User: How does a nanobody grip a site where greasy strand residues lie among acidic side chains, a histidine and an arginine? The target is a DUF3168 domain-containing protein from Lichenihabitans psoromatis.

Target sequence: MIEPTYALQVAMTAALKAGQGVGAPLFDRVPVTTPDPYVSLGDHRFVPAAADCLDRLGAVHSTLHVFSTAYGSKEARAIAGAIIDRLDHAVIDLGPDWGAIEIAFTGSRIVPEPDGKTSHVVITFTTLLDPA

Starting nanobody: QVQLVESGGGLVQPGGSLRLSCVDSRSSFDYSFSNWYRQAPGKERELVAALGSRGGTIYADSVKGRFTISRDNAKNTVYLQMRDLKPEDTAVYYCNLLDRRTRRRLPWGQGTQVTVSS

Folding the sequences together gives this model.
């Protein structure tokens, strides 16, 4: 079985870095001393197509996290907006194994952090996949 | 059964133009993700162009600037406009449609032959 989540992460990273970027550095695995703001994008869950529904597609569910300690939530929300603008409906070639795909934004929310200072936005996407 | 029908292929001289069509009379394309693939003799099938549900596009490097994918939702038709055709564009062209709401792919059609030669 060809696992798609690394190829998808590489493609998402490229889309998010294009042009002026999203206003924060991107990490798969965030180093311990990382200054804010930043984005974590290493969380993908692959659900293959069901064996008993041959014309139905599999999916990758992706979760991105924005962190900021700027006063209030404005910076975190602006970074999240830029992420959504770049990824929602993005059409990407994942190469010969997975072909062309389209990313769909599925939701976002702000999550309270224990320190009371950090704004944390969780952003979710779904990408439908069929082996090429 | 729902089946895509490709048309518009033919024999054309180098530098010529063709417009391929992909139609499904029984489907709605409103939330579709549409692709064109081609397969030349002795080669594997390759992606040519893709059109997202809100108009985003990608093209194979070999066709950028020469081919344009588009959709007419009122006619349930996806087009591939091909310009400045070259002998290496000779292939059977296939369209594919994915319905994003139902998470289904429509069965492949028969394809349409494009031949570019003097």
């Amino acid at each position: 079985m060809i696992e798609p989540t690394y190829a998808l992460q590489v493609a998402m990273t490229a889309a998010l870095k294009a042009g002026q970027g999203v206003g924060a550095p991107l990490f798969d695995r965030v180093p311990v001393t990382t200054p804010d703001p930043y984005v974590s994008l290493g969380d993908h869950r692959f659900v293959p197509a069901a064996a008993d529904c041959l014309d139905r597609l599999g999916a990758v569910h992706s979760t991105l996290h924005v962190f900021s300690t700027a006063y209030g939530s404005k910076e975190a929300r602006a970074i999240a907006g830029a992420i959504i603008d770049r990824l929602d409906h993005a059409v990407i070639d994942l190469g010969p194994d997975w072909g062309a795909i389209e990313i769909a934004f599925t939701g976002s929310r702000i999550v309270p952090e224990p320190d009371g200072k950090t704004s944390h936005v969780v952003i979710t996407f779904t990408t439908l996949l069929d082996p090429a | 059964q729902v089946q895509l029908v490709e048309s518009g292929g033919g024999l054309v001289q180098p530098g010529g133009s063709l417009r391929l069509s992909c139609v499904d009379s029984r489907s709605s394309f409103d939330y579709s993700f549409s692709n064109w693939y081609r397969q030349a003799p002795g080669k594997e099938r390759e992606l040519v162009a893709a059109l997202g549900s809100r108009g985003g596009t990608i093209y194979a490097d070999s066709v950028k600037g020469r081919f344009t994918i588009s959709r007419d939702n009122a006619k349930n038709t996806v087009y591939l406009q091909m310009r400045d055709l070259k002998p290496e564009d000779t292939a059977v062209y296939y369209c594919n449609l994915l319905d994003r709401r139902t998470r289904r792919r429509l069965p492949w059609g028969q394809g349409t032959q494009v031949t570019v030669s003097s």

Advisor: It has to cover nonpolar surface while accommodating the nearby charges. All structures and binding effects here are predictions from modelled interfaces, not measurements. Numbering is sequential along each chain, with no antibody scheme. Each step is compared with the baseline, the best design so far.

User: What does G52S do in CDR2?

Advisor: Computed binding goes down sharply. The binder's Gly52 only grazes the target's Val91 and Glu102, and with serine the model finds no reliable pose. There may be no room for a side chain, so glycine stays.

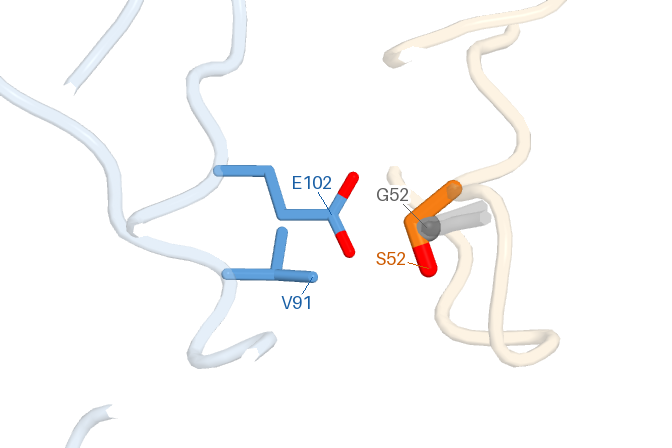
G52S beside target Val91 and Glu102, with the old side chain gray, the new one orange and target residues blue. The close-ups each come from a single predicted structure, whose polar contacts are dashed; the text follows the consensus of the predictions, so the two can differ.

User: And R103N in CDR3?

Advisor: It outperforms in silico and becomes the baseline. The binder's Arg103 hydrogen-bonds to the backbone of target Leu57 but sits near the like-charged target Arg56. Asparagine gives up that bonding and still rests on target Leu128. Relief of repulsion in this pose may explain the gain.

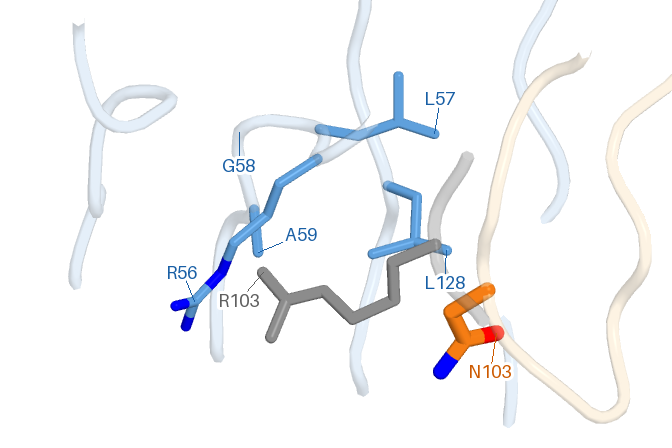
R103N with target Arg56, Leu57 and Leu128.

User: What about R54T/I58V/R100H?

Advisor: Computed binding hardly moves, so the baseline stands. In CDR2, Thr54 touches target His89 without arginine's hydrogen bond, and Val58 keeps target Val91 but loses Ile92 and Asp93. In CDR3, His100 replaces a salt bridge to target Glu102 with a hydrogen bond and packs against Glu102 and Leu128. Gains and losses could be cancelling.

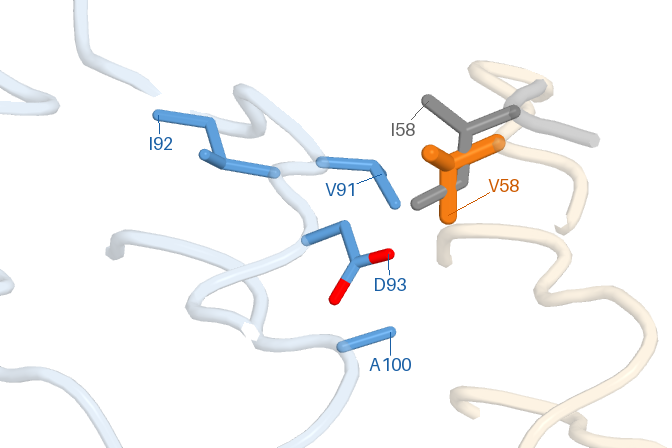
I58V with target Val91, Ile92 and Asp93.

User: How does G52L fare?

Advisor: It is far less likely to bind, by the model, and is dropped. Glycine's light touch on target Val91 and Glu102 gives way to no dependable pose. Leucine's greasiness could suit valine, but its bulk probably cannot fit.

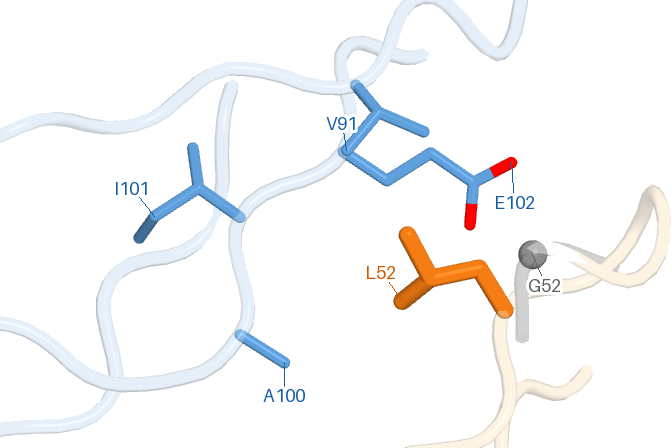
G52L with target Val91, Ile101 and Glu102.

User: What happens with G56T?

Advisor: This swap underperforms badly in silico and is discarded. The binder's Gly56, also in CDR2, just brushes target Val91, and threonine leaves the complex without a credible pose. The loop may need glycine's small size or its freedom to adopt unusual backbone angles.

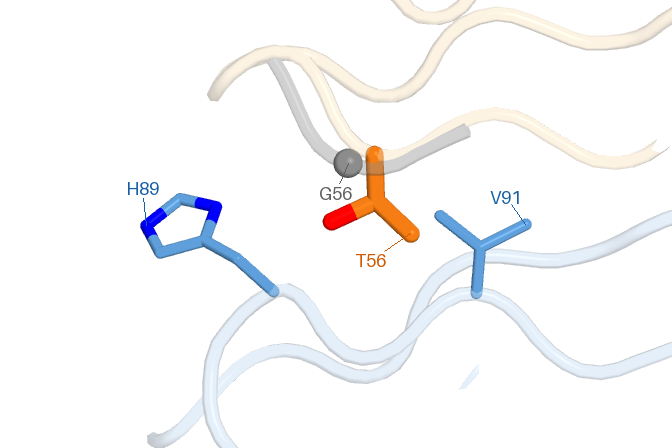
G56T with target His89 and Val91.

User: And S53G/R54N/G56I?

Advisor: A much weaker binder is expected, so none is kept. In the baseline, Ser53 hydrogen-bonds to target His89 and Glu102, and Arg54 to His89. The variant has no trustworthy pose. Replacing Gly56 is a suspect, given G56T, but these swaps cannot be separated.

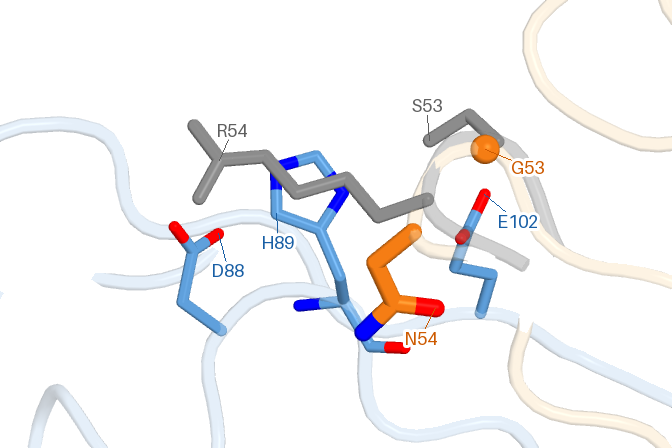
R54N and S53G laid onto the earlier pose, with target Asp88, His89 and Glu102.

User: What of F33Y/S53Y/R54T?

Advisor: Computed binding falls steeply, and the baseline holds. Phe33 in CDR1 normally lies against target Val91, Ala100, Ile101 and Glu102, but the variant cannot be placed with confidence. Thr54 appeared earlier without such a drop, so crowding by either tyrosine seems more likely.

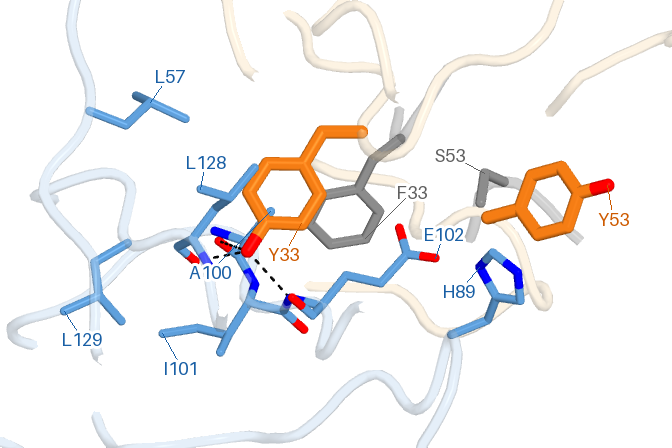
F33Y and S53Y with target His89, Ala100, Ile101 and Glu102.

User: How about G52F/R54L/I58V?

Advisor: The model rates it far less likely to bind, and it is set aside. No convincing pose remains to show the CDR2 contacts with target His89 and Val91 through Asp93. Losing Gly52 could suffice, judging by the single swaps there.

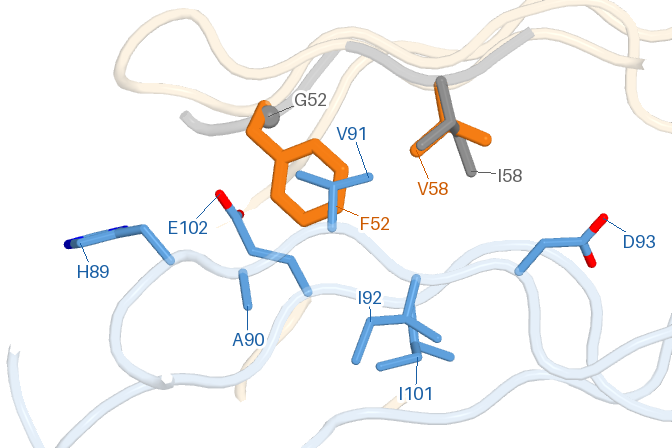
I58V and G52F laid onto the earlier pose, with target Val91, Ile92, Asp93 and Glu102.

User: What does R104L do in CDR3?

Advisor: It performs about the same in silico and is not adopted. The binder's Arg104 forms a salt bridge with target Asp55, while leucine merely packs there. That charge pair apparently adds little, perhaps because water competes for it.

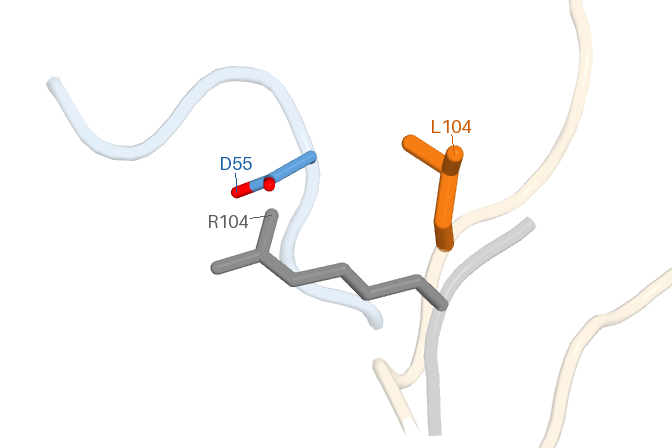
R104L with target Asp55.

User: And R54Y?

Advisor: Computed binding is essentially unchanged, so Arg54 stays. Tyrosine still leans on target His89, but both the binder's position 54 and its Ser53 lose their hydrogen bonds to that ring. Packing may be enough here.

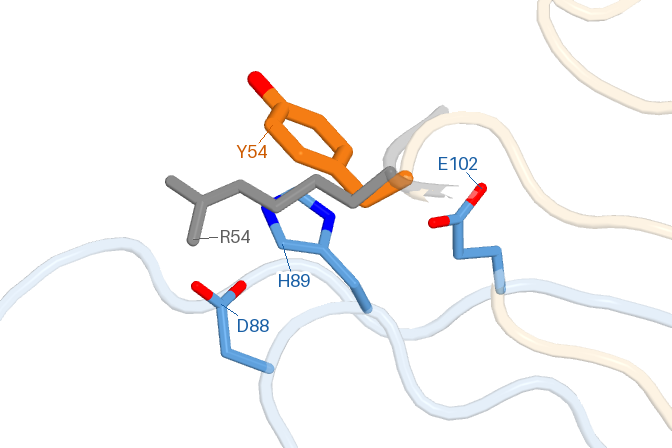
R54Y with target Asp88, His89 and Glu102.

User: What comes of G52I?

Advisor: It is expected to be a far weaker binder and is rejected. Where glycine skims target Val91 and Glu102, isoleucine yields no reliable pose. Polar and nonpolar replacements behave alike, which points to space or backbone shape as the constraint.

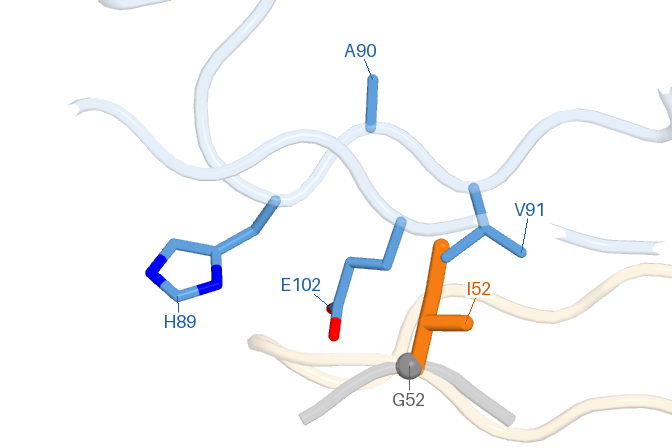
G52I laid onto the earlier pose, with target Val91 and Glu102.

User: How does S53T fare?

Advisor: Computed binding goes up, making this the baseline. Threonine preserves serine's hydrogen bonds to target His89 and Glu102, including the backbone bond to Glu102, and adds packing against that glutamate. The binder's Arg100 also gains contact with target Leu128. The extra methyl plausibly tightens the fit while keeping the hydroxyl available.

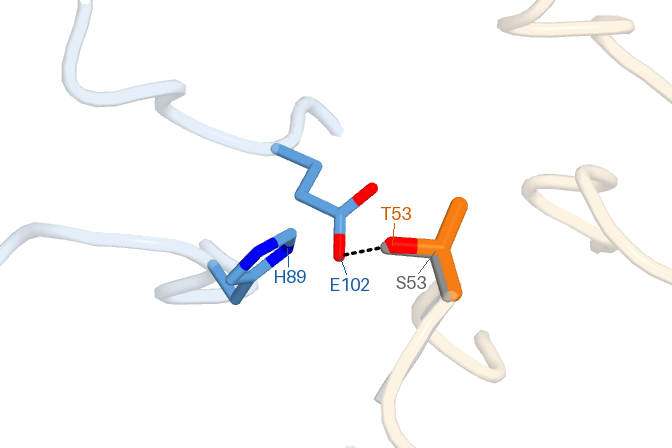
S53T with target His89 and Glu102.

User: What about R100L?

Advisor: The model finds it more likely to bind, and it is carried forward. Leucine gives up arginine's salt bridge to target Glu102 and packs against both Glu102 and Leu128. A compact nonpolar group may suit their carbon surfaces better.

Elsewhere, the binder's Ile58 gains target Ala100, and its Leu98 gains target Asp130. In the framework, Tyr37 loses a hydrogen bond to Ala100's backbone, and Leu47 loses target Asp93.

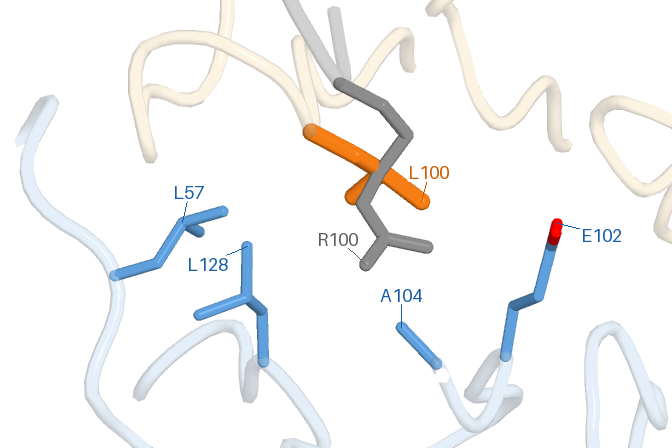
R100L with target Leu57, Glu102 and Leu128.

User: And F33L/S34M/N103R?

Advisor: Together they outperform in silico and form the new baseline. Leu33 keeps target Ala100 and Ile101 but loses Val91 and Glu102. Neither serine nor methionine at binder position 34 touches the target consistently. The restored Arg103 packs against target Leu128 and pairs backbones with Leu57, as Asn103 does by this stage, and its earlier repulsion with target Arg56 is not seen. These contacts do not explain the gain, and no single swap can take credit.

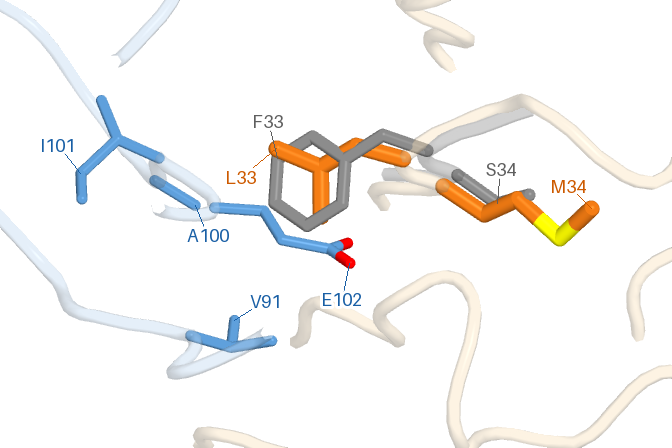
F33L and S34M with target Val91, Ala100, Ile101 and Glu102.

User: What does T53G do?

Advisor: Computed binding goes down, so threonine stays. Glycine retains the backbone hydrogen bond to target Glu102 but loses the side-chain bonds to His89 and Glu102, along with the packing. This suggests the small hydroxyl-bearing side chain contributes beyond its backbone.

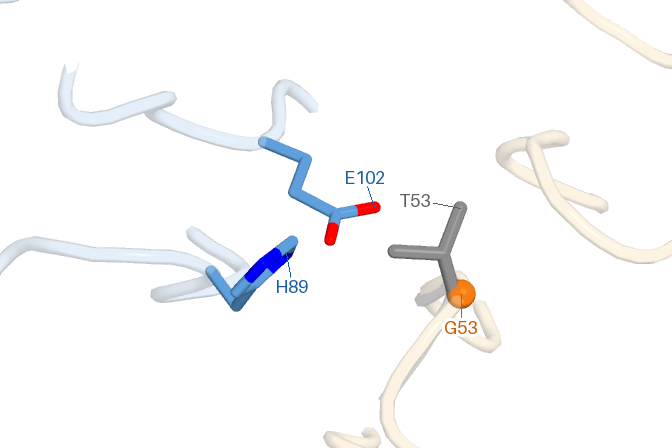
T53G with target His89 and Glu102.

User: How about R54E?

Advisor: It is about as likely to bind, by the model, and the baseline stands. Arg54 now only rests on target His89, and glutamate does likewise, while the binder's Leu98 loses target Asp130. Charge seems to matter little at position 54.

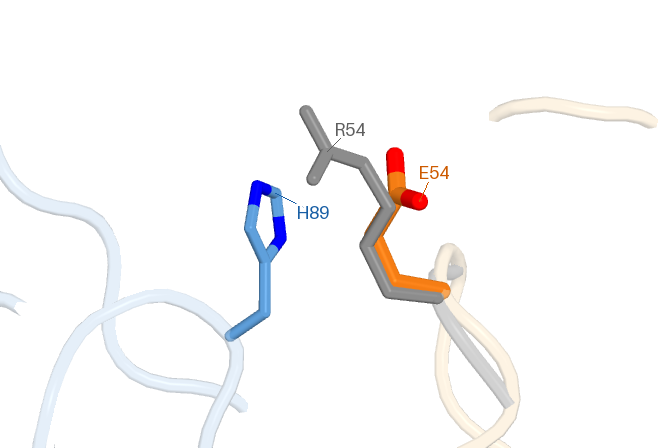
R54E with target His89.

User: And R54Q?

Advisor: It comes out level in silico and is not retained. Neutral glutamine lies against target His89 just as arginine does. The binder's Arg104 picks up contact with target Arg56, with no evident benefit.

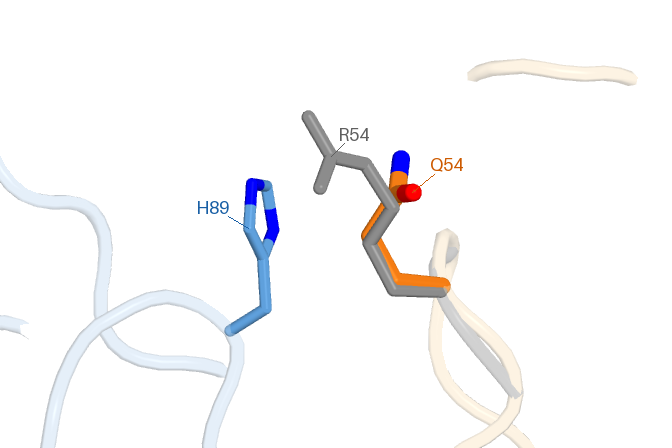
R54Q with target His89.

User: What happens with L100W/R103W/R104K?

Advisor: A weaker binder is expected, so the baseline is kept. Trp100 leaves target Glu102 and lies across Ala104 and Thr126 through Leu128. Trp103 keeps the backbone bond to target Leu57 and the Leu128 contact, adding Ala59 and Thr126. Lys104 preserves the salt bridge to target Asp55, and the binder's Leu33 shifts from target Ala100 to Glu102. The bulky rings may disturb the fit despite their wider reach, though no swap is isolated.

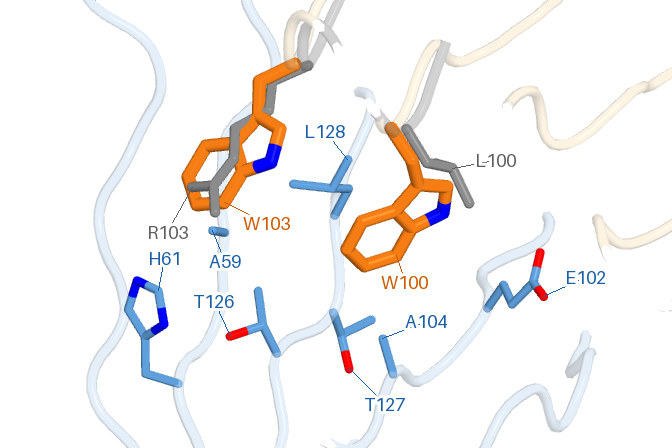
R103W and L100W with target Ala59, Glu102, Thr126 and Leu128.

User: Where does that leave the design?

Advisor: The best design carries F33L/S34M/S53T/R100L, with Arg103 back as it began. It is expected to be a much stronger binder than the start, and its modelled interface is confident.

Final sequence: QVQLVESGGGLVQPGGSLRLSCVDSRSSFDYSLMNWYRQAPGKERELVAALGTRGGTIYADSVKGRFTISRDNAKNTVYLQMRDLKPEDTAVYYCNLLDLRTRRRLPWGQGTQVTVSS

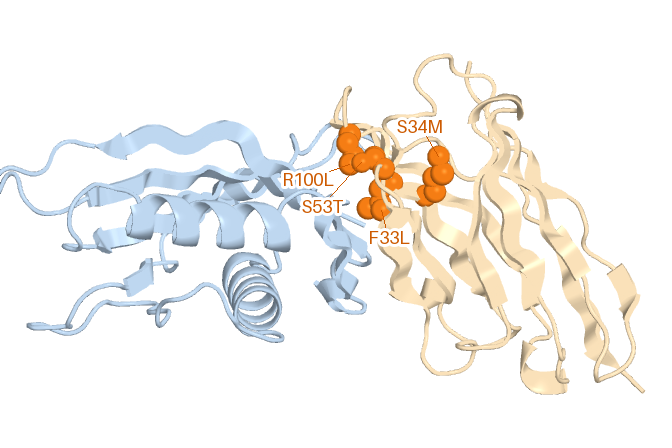
The final complex, with the target pale blue, the binder pale orange and side chains that differ from the start as orange spheres.

User: So what does this target want from a binder?

Advisor: The predictions favor glycine at binder positions 52 and 56, and threonine at 53 to hydrogen-bond with target His89 and Glu102. They favor leucine at binder position 100, against target Glu102 and Leu128. In the best model, the binder's Leu33, Leu47 and Ile58 add nonpolar cover over the strand residues from target Val91 to Asp93 and at Ala100 and Ile101.

CDR3 also holds the target's loops, with Leu98 on Leu57 and Asp130, Arg103 pairing backbones with Leu57, and Arg105 forming a salt bridge to Asp130, although swaps at 98 and 105 are untested. Binder position 54 accepts varied chemistry, and 104 can do without its charge.

The predictions argue against replacing Gly52 or Gly56, removing the side chain at 53, or introducing the tyrosine pair at 33 and 53 or the tryptophan pair at 100 and 103, though both pairs were tried only alongside another swap.